Interviewer: This site poses a mixed problem. Acidic and basic side chains sit close together around a few greasy patches, so a binder has to match charge with charge and still bury hydrophobic surface. The target is a putative acetyltransferase from Boseongicola, and the binder is a 94-residue minibinder.
Target sequence: MNDVSIRAAESKDADAIRAVINAAYAVWSVTLPDLPNVASGVAEDIAAGRVWIATEREVTIGCLIGSVVLGRWHLANIAVAPDHGRRGVGQALMAFAVAQATMSGVDEMALATHRKMRGVIAFYKRLGWEVSGEDGNKVMMRRGIER
Starting binder sequence: MLREMWNELFKAFLEIAKELGLSVDEETLERVKRIAEELLSNSKNLNVIGEIVEILLRVFVDGGFEVDDVINEFERRLKGTPAGEFIKRRYWIV

Backbone model:
Amino acid sequence: MNDVSIRAAESKDADAIRAVINAAYAVWSVTLPDLPNVASGVAEDIAAGRVWIATEREVTIGCLIGSVVLGRWHLANIAVAPDHGRRGVGQALMAFAVAQATMSGVDEMALATHRKMRGVIAFYKRLGWEVSGEDGNKVMMRRGIER
Amino acid sequence: MLREMWNELFKAFLEIAKELGLSVDEETLERVKRIAEELLSNSKNLNVIGEIVEILLRVFVDGGFEVDDVINEFERRLKGTPAGEFIKRRYWIV
């Protein structure tokens, strides 16, 4: 993980971000038809300052989308390019999100994911997230912020 | 397209408020509509829809409801619409 850096996305990054998101969710989009179009709205998210990218040697290998929503830092998307088999990129992006949430002054982070994405849920649990509720296939999770 | 999404959101807002038993006074309804109309007149950006959604959610949260439960109600009622897809993309998937 030595050469991975994280920075705010710029408008020029939009195509690379869409490509990473589409590649990361390709297997899920076939098997889970109730998922949203994750790559839609990327340009608007960048313009609003909600997007960060992980890069290695100038190549976008991951992205993070999130912001404060009603007093909680909501994690809308975290995606890692599948051919970069680097488990640490996802952890680095999550650590960055926790830092962003901490700086924003909220006490809690929130996300929602799909119940069939069991490996993803297990990953969040290892990083301190807890299931806070379920609604159909939607699994809601929360994480406290220590200061 | 943004105005159609606003119409969908406002209708769902009223339906959810009624279903949950939240009494929304006339002053609050007029304020919400005025702010939404102002935002829509100033921009064609989908981020305006995000701002409107947060305003609507805040009415319920101020009324004592859990934000996740309210988001789920919006998603359910707006399933298959442009506004519903926006909310789902914004709040559901990682």

Designer: One caution first: a model generates the interfaces and the binding effects are scored from them, so structures and outcomes alike are computed, not measured. The starting design is the first baseline, and each mutation is judged against the best design so far.

Interviewer: Start with helix 4 of the binder. Tell me if p.Arg76Met compromises binding.

Designer: Yes, binding is predicted to be compromised, so the baseline stays. Binder Arg76 forms a salt bridge with target Asp135. Met76 makes no lasting contact with the target. The likely reason is charge: methionine has none to offer an aspartate.

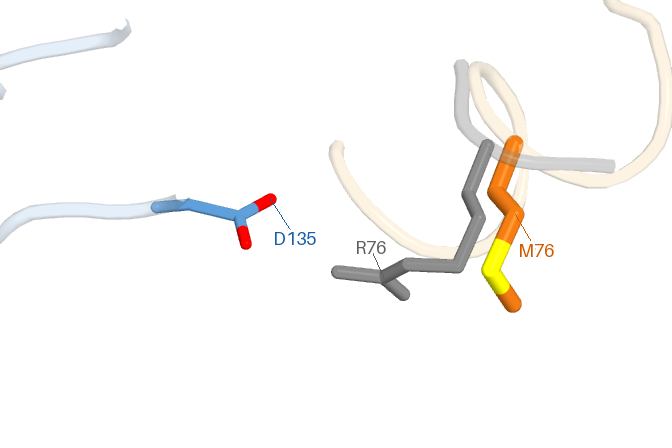
Close-up of p.Arg76Met with target Asp135, showing the old side chain in gray, the new one in orange and the target in blue. Dashes in these pictures mark polar contacts in a single prediction; the text follows the consensus of the predictions, so the two can differ.

Interviewer: Now the C-terminal loop. Assume p.Trp92Phe were introduced. Is binding to the target predicted to drop?

Designer: No, it's predicted to rise, and Phe92 joins the baseline. Trp92 lies against target Ala112, Thr113, His114, Asn137 and Lys138, and its side chain hydrogen-bonds to the backbone of Thr113. Phe92 keeps only Thr113, His114 and Lys138, and binder Arg89 loses its contacts with Ser40. The contact list shrinks, so it doesn't explain the gain; perhaps a smaller aromatic ring simply fits better here.

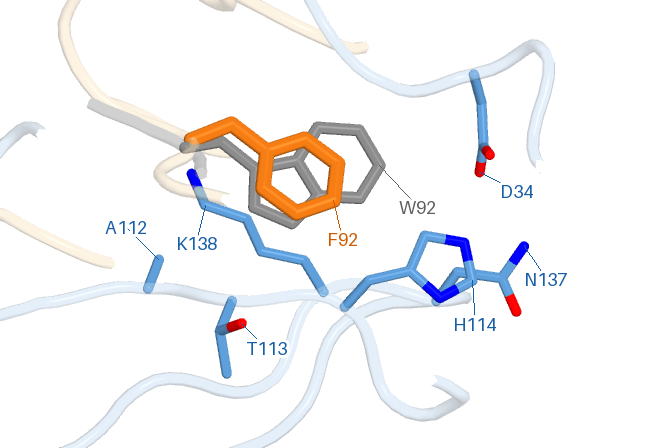
Close-up of p.Trp92Phe with target Asp34, Ala112, Thr113, His114, Asn137 and Lys138.

Interviewer: If you have time, could you check whether p.Glu54Phe + p.Phe92Leu + p.Val94Ala gives the target a stronger partner than the baseline?

Designer: No, a much weaker one is predicted, and the baseline stays. On helix 3, Glu54 rests on target Val69, while Phe54 shifts to Leu70. In the loop, Leu92 keeps Lys138 but gives up Thr113 and His114. Val94's backbone hydrogen bond to Tyr25 is replaced by one between Ala94 and Ala112, with Ala94 now against Leu75. Swapping the aromatic ring at 92 for leucine may hurt, but the three changes can't be separated.

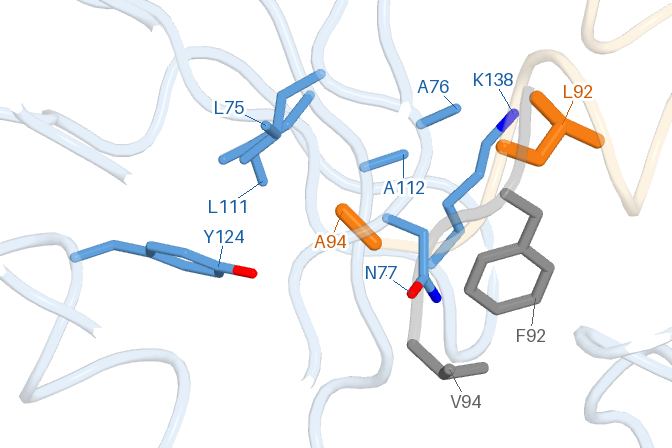
Close-up of p.Phe92Leu and p.Val94Ala with target Leu75, Ala76, Asn77, Leu111, Ala112, Tyr124 and Lys138.

Interviewer: On helix 5, would you keep the p.Arg89Tyr variant or drop it?

Designer: Either way; binding isn't predicted to shift, so the baseline keeps Arg89. That arginine has a salt bridge with target Asp45, a hydrogen bond to the backbone of Val38, and contacts with Val38 and Gly41. Tyr89 swaps the salt bridge for a hydrogen bond to Asp45 and spreads over Val38, Ala39, Gly41 and Asp45. The broader aromatic contact plausibly makes up for the missing charge.

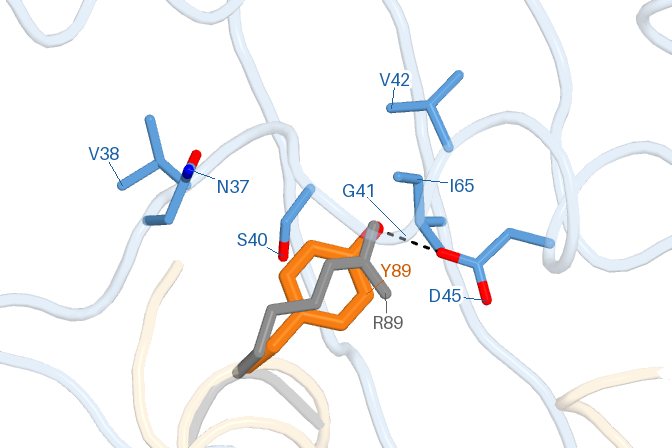
Close-up of p.Arg89Tyr with target Asn37, Val38, Ser40, Gly41, Val42, Asp45 and Ile65.

Interviewer: Classify the effect of p.Arg58Val + p.Glu66Arg + p.Arg89Thr on interface affinity: enhancing, neutral or detrimental?

Designer: Detrimental, and strongly so by prediction. The baseline stays. In it, Arg58 on helix 3 lies along target Leu70, Glu66 in a loop pairs with Arg142, and Arg89 holds Asp45. The triple variant gives no reliable interface, so its new contacts can't be read. Putting Arg66 where an acid faces Arg142 is a likely liability, though no single change can be blamed.

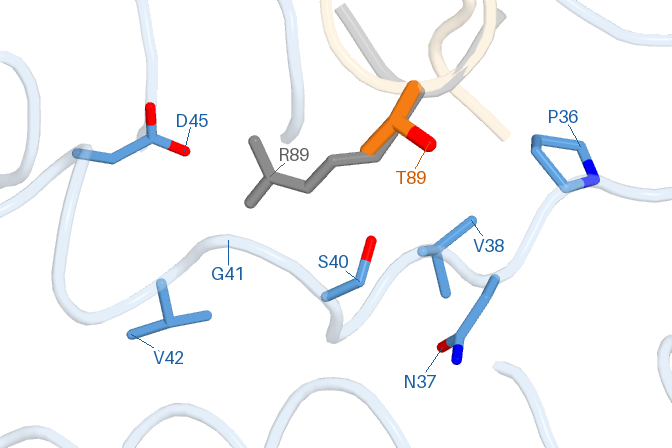
Close-up of p.Arg89Thr with target Pro36, Asn37, Val38, Ser40, Gly41, Val42 and Asp45.

Interviewer: Claim: the p.Asn72His + p.Glu75Ala + p.Arg89Met variant and the baseline bind the target about equally. True or false?

Designer: False; the variant is predicted to bind far worse, and the baseline stays. On helix 4, Asn72 touches target Asp135 and hydrogen-bonds to Lys138, while Glu75 forms a salt bridge with that same lysine. Arg89 pairs with Asp45. The model can't place the variant dependably. Ala75 and Met89 both remove charges that had partners, which probably contributes, but the shares are unknown.

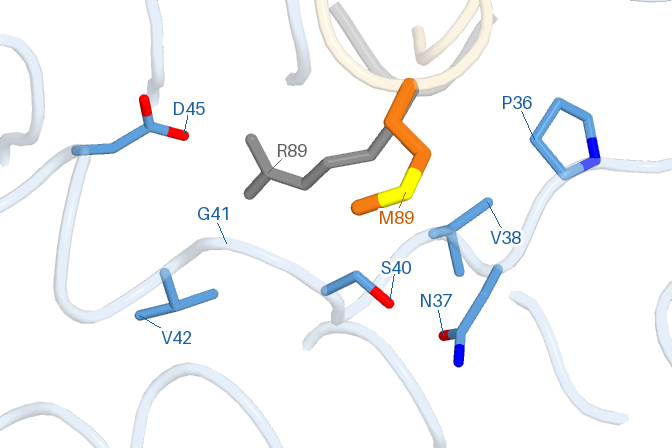
Close-up of p.Arg89Met with target Pro36, Asn37, Val38, Ser40, Gly41, Val42 and Asp45.

Interviewer: Tell me if p.Glu75Lys + p.Arg89Met + p.Val94Pro compromises binding.

Designer: Yes, binding is predicted to be severely compromised. The baseline stays. Its Glu75 pairs with target Lys138, Arg89 with Asp45, and the backbone of Val94 hydrogen-bonds to Tyr25. No trustworthy interface emerges for the variant. Lys75 would set positive against positive at Lys138, a plausible part of the trouble, but the changes come as a set.

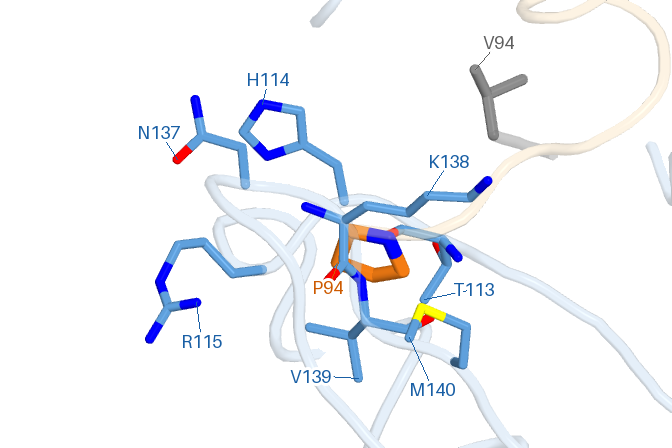
Close-up of p.Val94Pro, laid onto the earlier design's pose, with target Thr113, His114, Arg115, Asn137, Lys138, Val139 and Met140.

Interviewer: Assume p.Glu54Phe + p.Glu75Tyr + p.Arg90Glu were introduced. Is binding to the target predicted to drop?

Designer: Yes, predicted to drop a long way, so the baseline stays. Glu54 sits on target Val69 and Glu75 pairs with Lys138. Arg90, on helix 5, is close to Arg50, a like charge, while its backbone hydrogen-bonds to His74. Glu90 looks sensible beside an arginine, yet the whole variant lacks a dependable pose. Losing the negative charge at 75 may matter; the data can't isolate it.

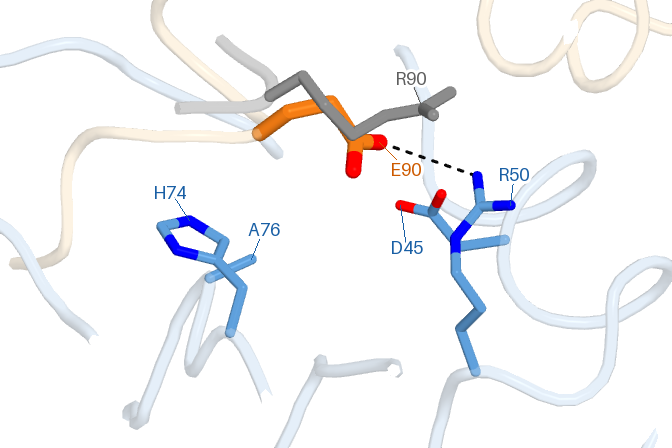
Close-up of p.Arg90Glu with target Asp45, Arg50, His74 and Ala76.

Interviewer: Could you also check whether p.Leu57Val + p.Asp68Pro + p.Arg90Ala gives the target a stronger partner than the baseline?

Designer: No, a far weaker one by prediction; the baseline stays. Leu57 on helix 3 covers target Leu70. Asp68 on helix 4 forms a salt bridge with Arg72 and touches Met140. Arg90 neighbors Arg50. The variant's interface can't be modelled with confidence. Pro68 removes the charge that answers Arg72, a likely cost, but one of three simultaneous changes.

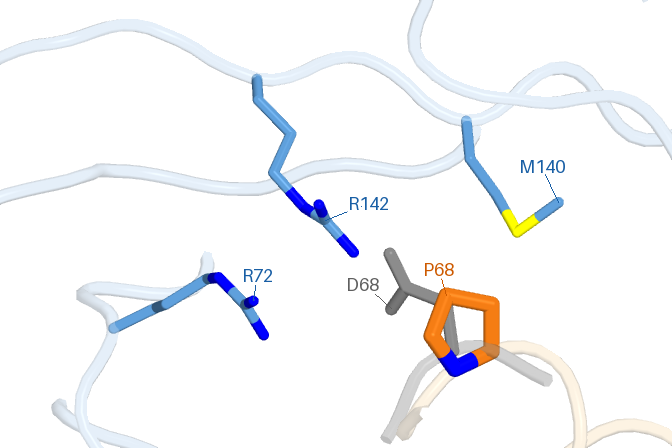
Close-up of p.Asp68Pro with target Arg72, Met140 and Arg142.

Interviewer: Back to the last residue. Would you keep the p.Val94Tyr variant or drop it?

Designer: Drop it; binding is predicted to suffer, and the baseline stays. Val94 offers a backbone hydrogen bond to target Tyr25. Tyr94 keeps that, reaches Tyr25, Leu35, Pro36, Val38 and Met117, and adds a side-chain hydrogen bond to the backbone of Pro36. Arg89 also regains Ser40. Elsewhere, Asn47 loses its hydrogen bond to Arg50, and the backbone of Arg90 loses His74. Those losses may outweigh the new contacts, though the list alone doesn't settle it.

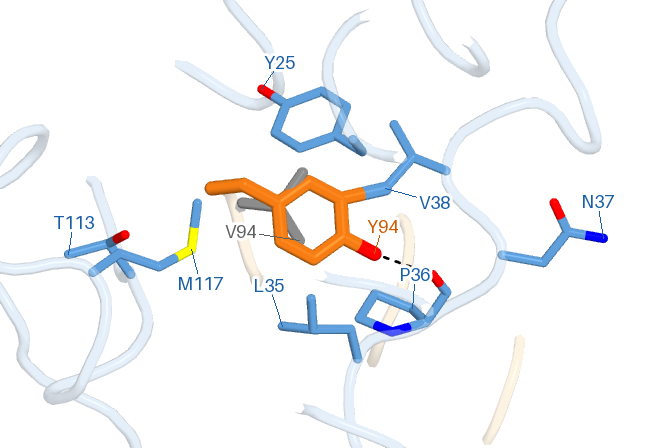
Close-up of p.Val94Tyr with target Tyr25, Leu35, Pro36, Asn37, Val38, Thr113 and Met117.

Interviewer: Classify the effect of p.Glu8Gln + p.Arg89Tyr + p.Ile93Gly on interface affinity: enhancing, neutral or detrimental?

Designer: Enhancing, by prediction, and all three mutations enter the baseline. Residue 8, on helix 1, has no lasting target contact before or after. Tyr89 again trades the salt bridge with target Asp45 for a hydrogen bond and wider contact with Val38, Ala39, Gly41 and Asp45. Ile93 pairs backbone to backbone with Ala112 and touches Thr113; Gly93 only grazes Ala76 and Ala112. Since p.Arg89Tyr alone is neutral, the gain seems to need one or both partners, but the contacts don't show how.

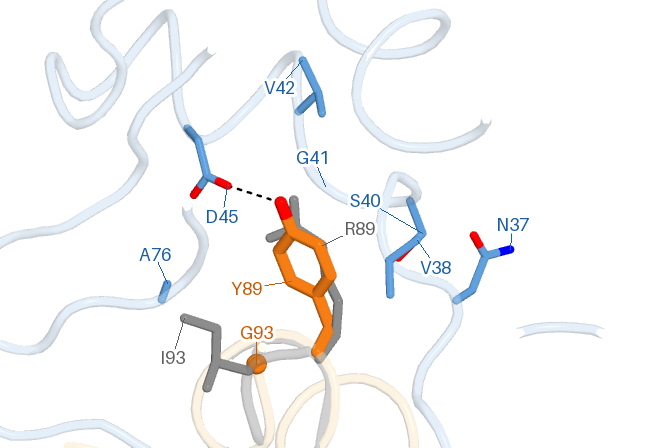
Close-up of p.Arg89Tyr and p.Ile93Gly with target Asn37, Val38, Ser40, Gly41, Val42, Asp45 and Ala76.

Interviewer: Claim: the p.Leu46Asn + p.Arg90Lys + p.Phe92Val variant and the baseline bind the target about equally. True or false?

Designer: False; the variant is predicted to bind far worse, and the baseline stays. Leu46 on helix 3 lies against target Glu44, Arg90 is near Arg50, and Phe92 covers Ala112, Thr113, His114 and Lys138. The variant has no dependable pose. Val92 is smaller and not aromatic, so it probably covers that patch poorly, but the other two changes may share the blame.

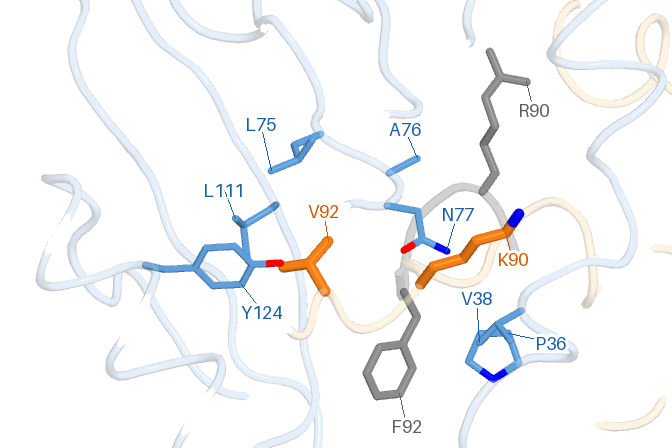
Close-up of p.Arg90Lys and p.Phe92Val, laid onto the earlier design's pose, with target Pro36, Val38, Leu75, Ala76, Asn77, Leu111 and Tyr124.

Interviewer: Tell me if p.Arg31Glu + p.Val67Ile compromises binding.

Designer: It doesn't; it's predicted to strengthen it, and both mutations are carried forward. Residue 31, on helix 2, has no steady target contact either way. At the start of helix 4, Val67 only brushes target Leu70 and Arg72, while Ile67 settles firmly against both. A slightly larger hydrophobic side chain suits Leu70, which is a reasonable explanation, although p.Arg31Glu isn't tested apart.

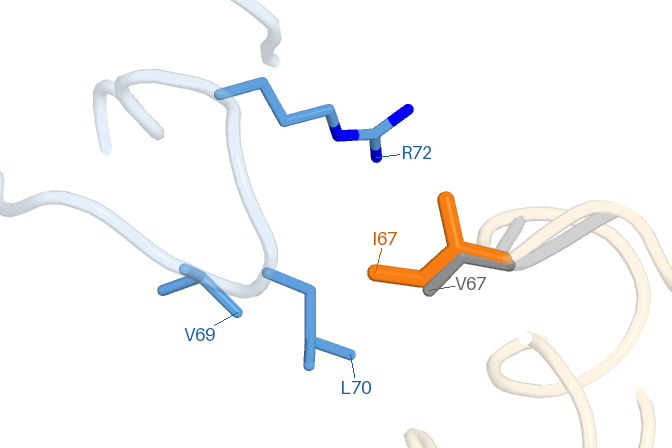
Close-up of p.Val67Ile with target Val69, Leu70 and Arg72.

Interviewer: Position 54 again, by itself this time. Assume p.Glu54Met were introduced. Is binding to the target predicted to drop?

Designer: Yes, predicted to drop sharply, so the baseline stays. Glu54 touches target Val69, and a greasy methionine might seem a better match. Instead, the model finds no convincing interface. This is a single mutation, so the loss belongs to position 54, but the contacts don't say why glutamate matters there.

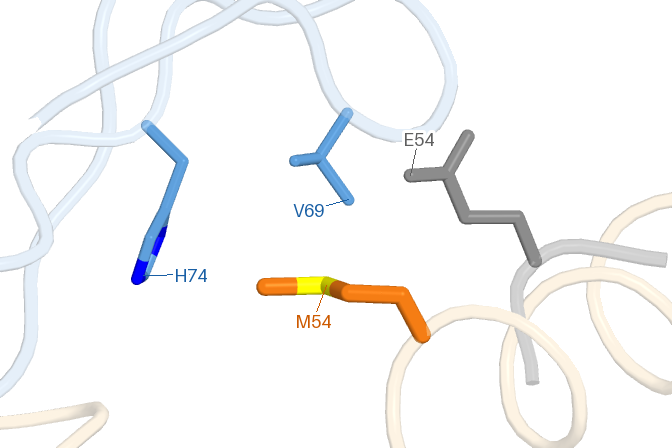
Close-up of p.Glu54Met with target Val69 and His74.

Interviewer: Could you check whether p.Asn45Ser + p.Val53Leu + p.Arg58Lys gives the target a stronger partner than the baseline?

Designer: Yes, a stronger partner is predicted, and all three become part of the baseline. Residue 45, in a loop, grazes target Glu44 before and after. Residue 53, on helix 3, has no lasting contact in either form. Lys58 lies along Leu70 just as Arg58 does. The one new contact is a backbone hydrogen bond from binder Tyr91 to Lys138. That hardly explains the gain, and no mutation can claim it alone.

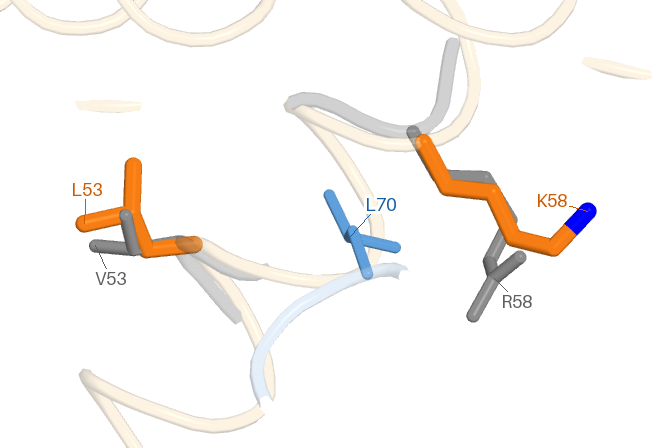
Close-up of p.Val53Leu and p.Arg58Lys with target Leu70.

Interviewer: Would you keep the p.Ala12Val + p.Arg90Leu + p.Gly93Arg variant or drop it?

Designer: Drop it; binding is predicted to suffer, and the baseline stays. Residue 12, on helix 1, touches nothing on the target in either form. Leu90 removes the like charge near target Arg50 and keeps the backbone hydrogen bond to His74. Gly93 makes only faint contacts, whereas Arg93 gains a salt bridge with Asp45, hydrogen bonds involving Tyr25 and Val38, and contact with Pro36 and Ala76. Tyr89 gains a hydrogen bond to the backbone of Gly41, while Leu46 comes away from Glu44. On balance the contacts look richer, so they don't explain the loss.

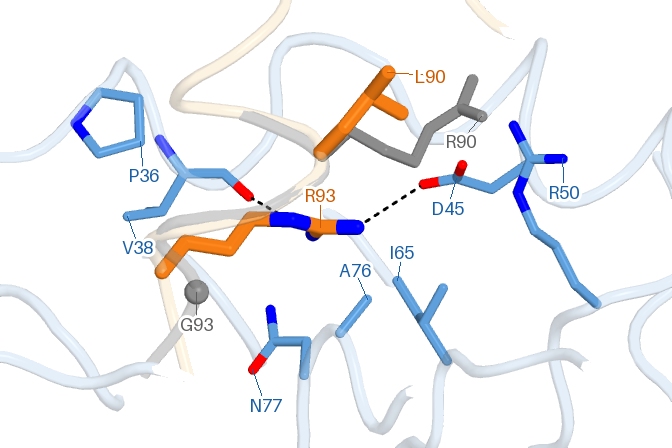
Close-up of p.Arg90Leu and p.Gly93Arg with target Pro36, Val38, Asp45, Arg50, Ile65, Ala76 and Asn77.

Interviewer: Classify the effect of p.Asn47Tyr on interface affinity: enhancing, neutral or detrimental?

Designer: Detrimental, with a large predicted loss. The baseline stays. On helix 3, Asn47 touches target Glu44, hydrogen-bonds to its backbone, and also hydrogen-bonds to Arg50. Tyr47 gives all that up and rests on Ala48. Leu57 also leaves Leu70, and Ile67 leaves Arg72; new contacts from Tyr89 to Gly41 and Arg90 to Arg50 don't compensate. The likely reason is that a bulky ring can't replace asparagine's compact polar group.

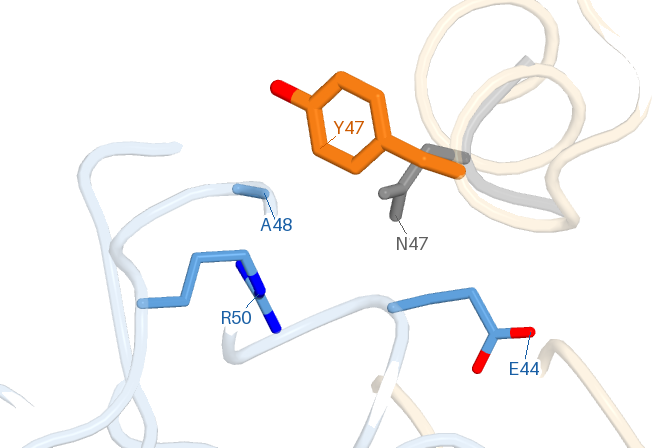
Close-up of p.Asn47Tyr with target Glu44, Ala48 and Arg50.

Interviewer: Claim: the p.Glu54Tyr + p.Asp68His + p.Arg90Gln variant and the baseline bind the target about equally. True or false?

Designer: False; the variant is predicted to bind far worse, and the baseline stays. Glu54 touches target Val69, Asp68 forms salt bridges with Arg72 and Arg142 and meets Met140, and Arg90 is near Arg50. The variant's pose is unreliable. His68 lacks the negative charge that two arginines call for, a probable factor, though Tyr54 and Gln90 arrive with it.

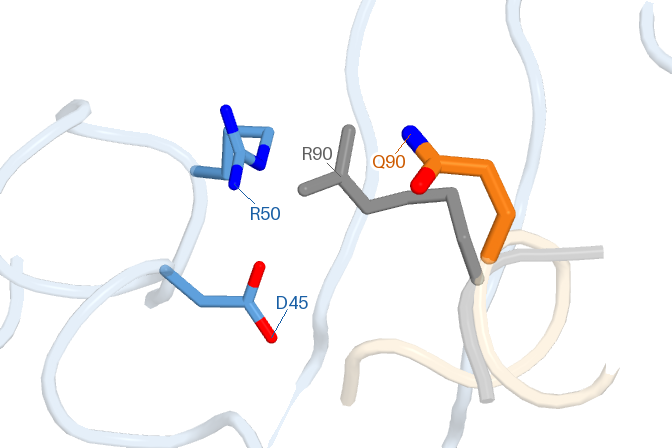
Close-up of p.Arg90Gln, laid onto the earlier design's pose, with target Asp45 and Arg50.

Interviewer: Which design finishes as the overall best?

Designer: The one that takes in p.Asn45Ser + p.Val53Leu + p.Arg58Lys, on top of p.Trp92Phe, p.Glu8Gln + p.Arg89Tyr + p.Ile93Gly and p.Arg31Glu + p.Val67Ile. It is predicted to bind far better than the starting design, with a confidently modelled interface.
Final binder sequence: MLREMWNQLFKAFLEIAKELGLSVDEETLEEVKRIAEELLSNSKSLNVIGEILEILLKVFVDGGFEIDDVINEFERRLKGTPAGEFIKYRYFGV

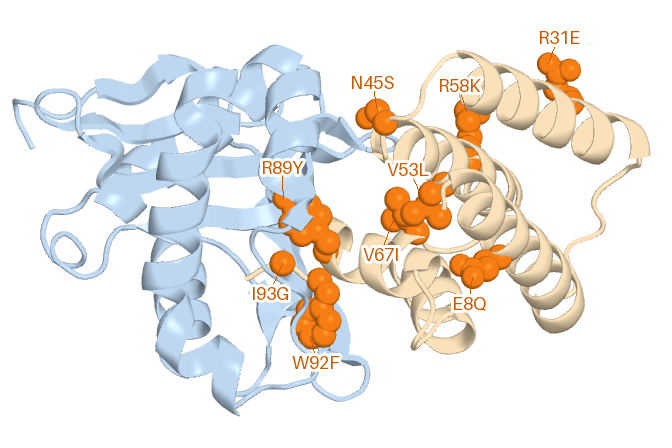
The whole final complex, with the target in pale blue, the binder in pale orange, and the side chains that differ from the start as orange spheres.

Interviewer: So what does this target want from a binder?

Designer: The predictions favor charge matching first. Target Arg72, Arg142 and Lys138 face acids at binder positions 66, 68 and 75, and every variant that removes one of those acids does far worse, though always alongside other changes. Target Asp135 wants a positive charge at 76, where methionine alone costs binding. Around Glu44 and Arg50, position 47 wants a small polar asparagine, not a bulky ring.

Interviewer: And the greasy and aromatic positions?

Designer: Target Leu70 favors Leu57 and Ile67, with the long chain of Lys58 alongside. Position 92 favors phenylalanine over tryptophan; leucine and valine appear only in losing combinations. At 89, tyrosine matches arginine on its own, while threonine and methionine appear only in poor combinations.

Interviewer: What should a designer avoid?

Designer: Replacing Glu54: methionine alone is badly predicted, and phenylalanine and tyrosine fare no better in combinations. Avoid enlarging Val94 to tyrosine, and be wary of arginine at 93, where glycine sits in the best design. Arg90 looks like an obvious fix because it crowds target Arg50, yet each variant that replaces it is predicted to be worse, always with other changes present. Above all, don't count contacts and assume affinity follows: Tyr94 adds several and is predicted to lose, while Phe92 gives some up and is predicted to win.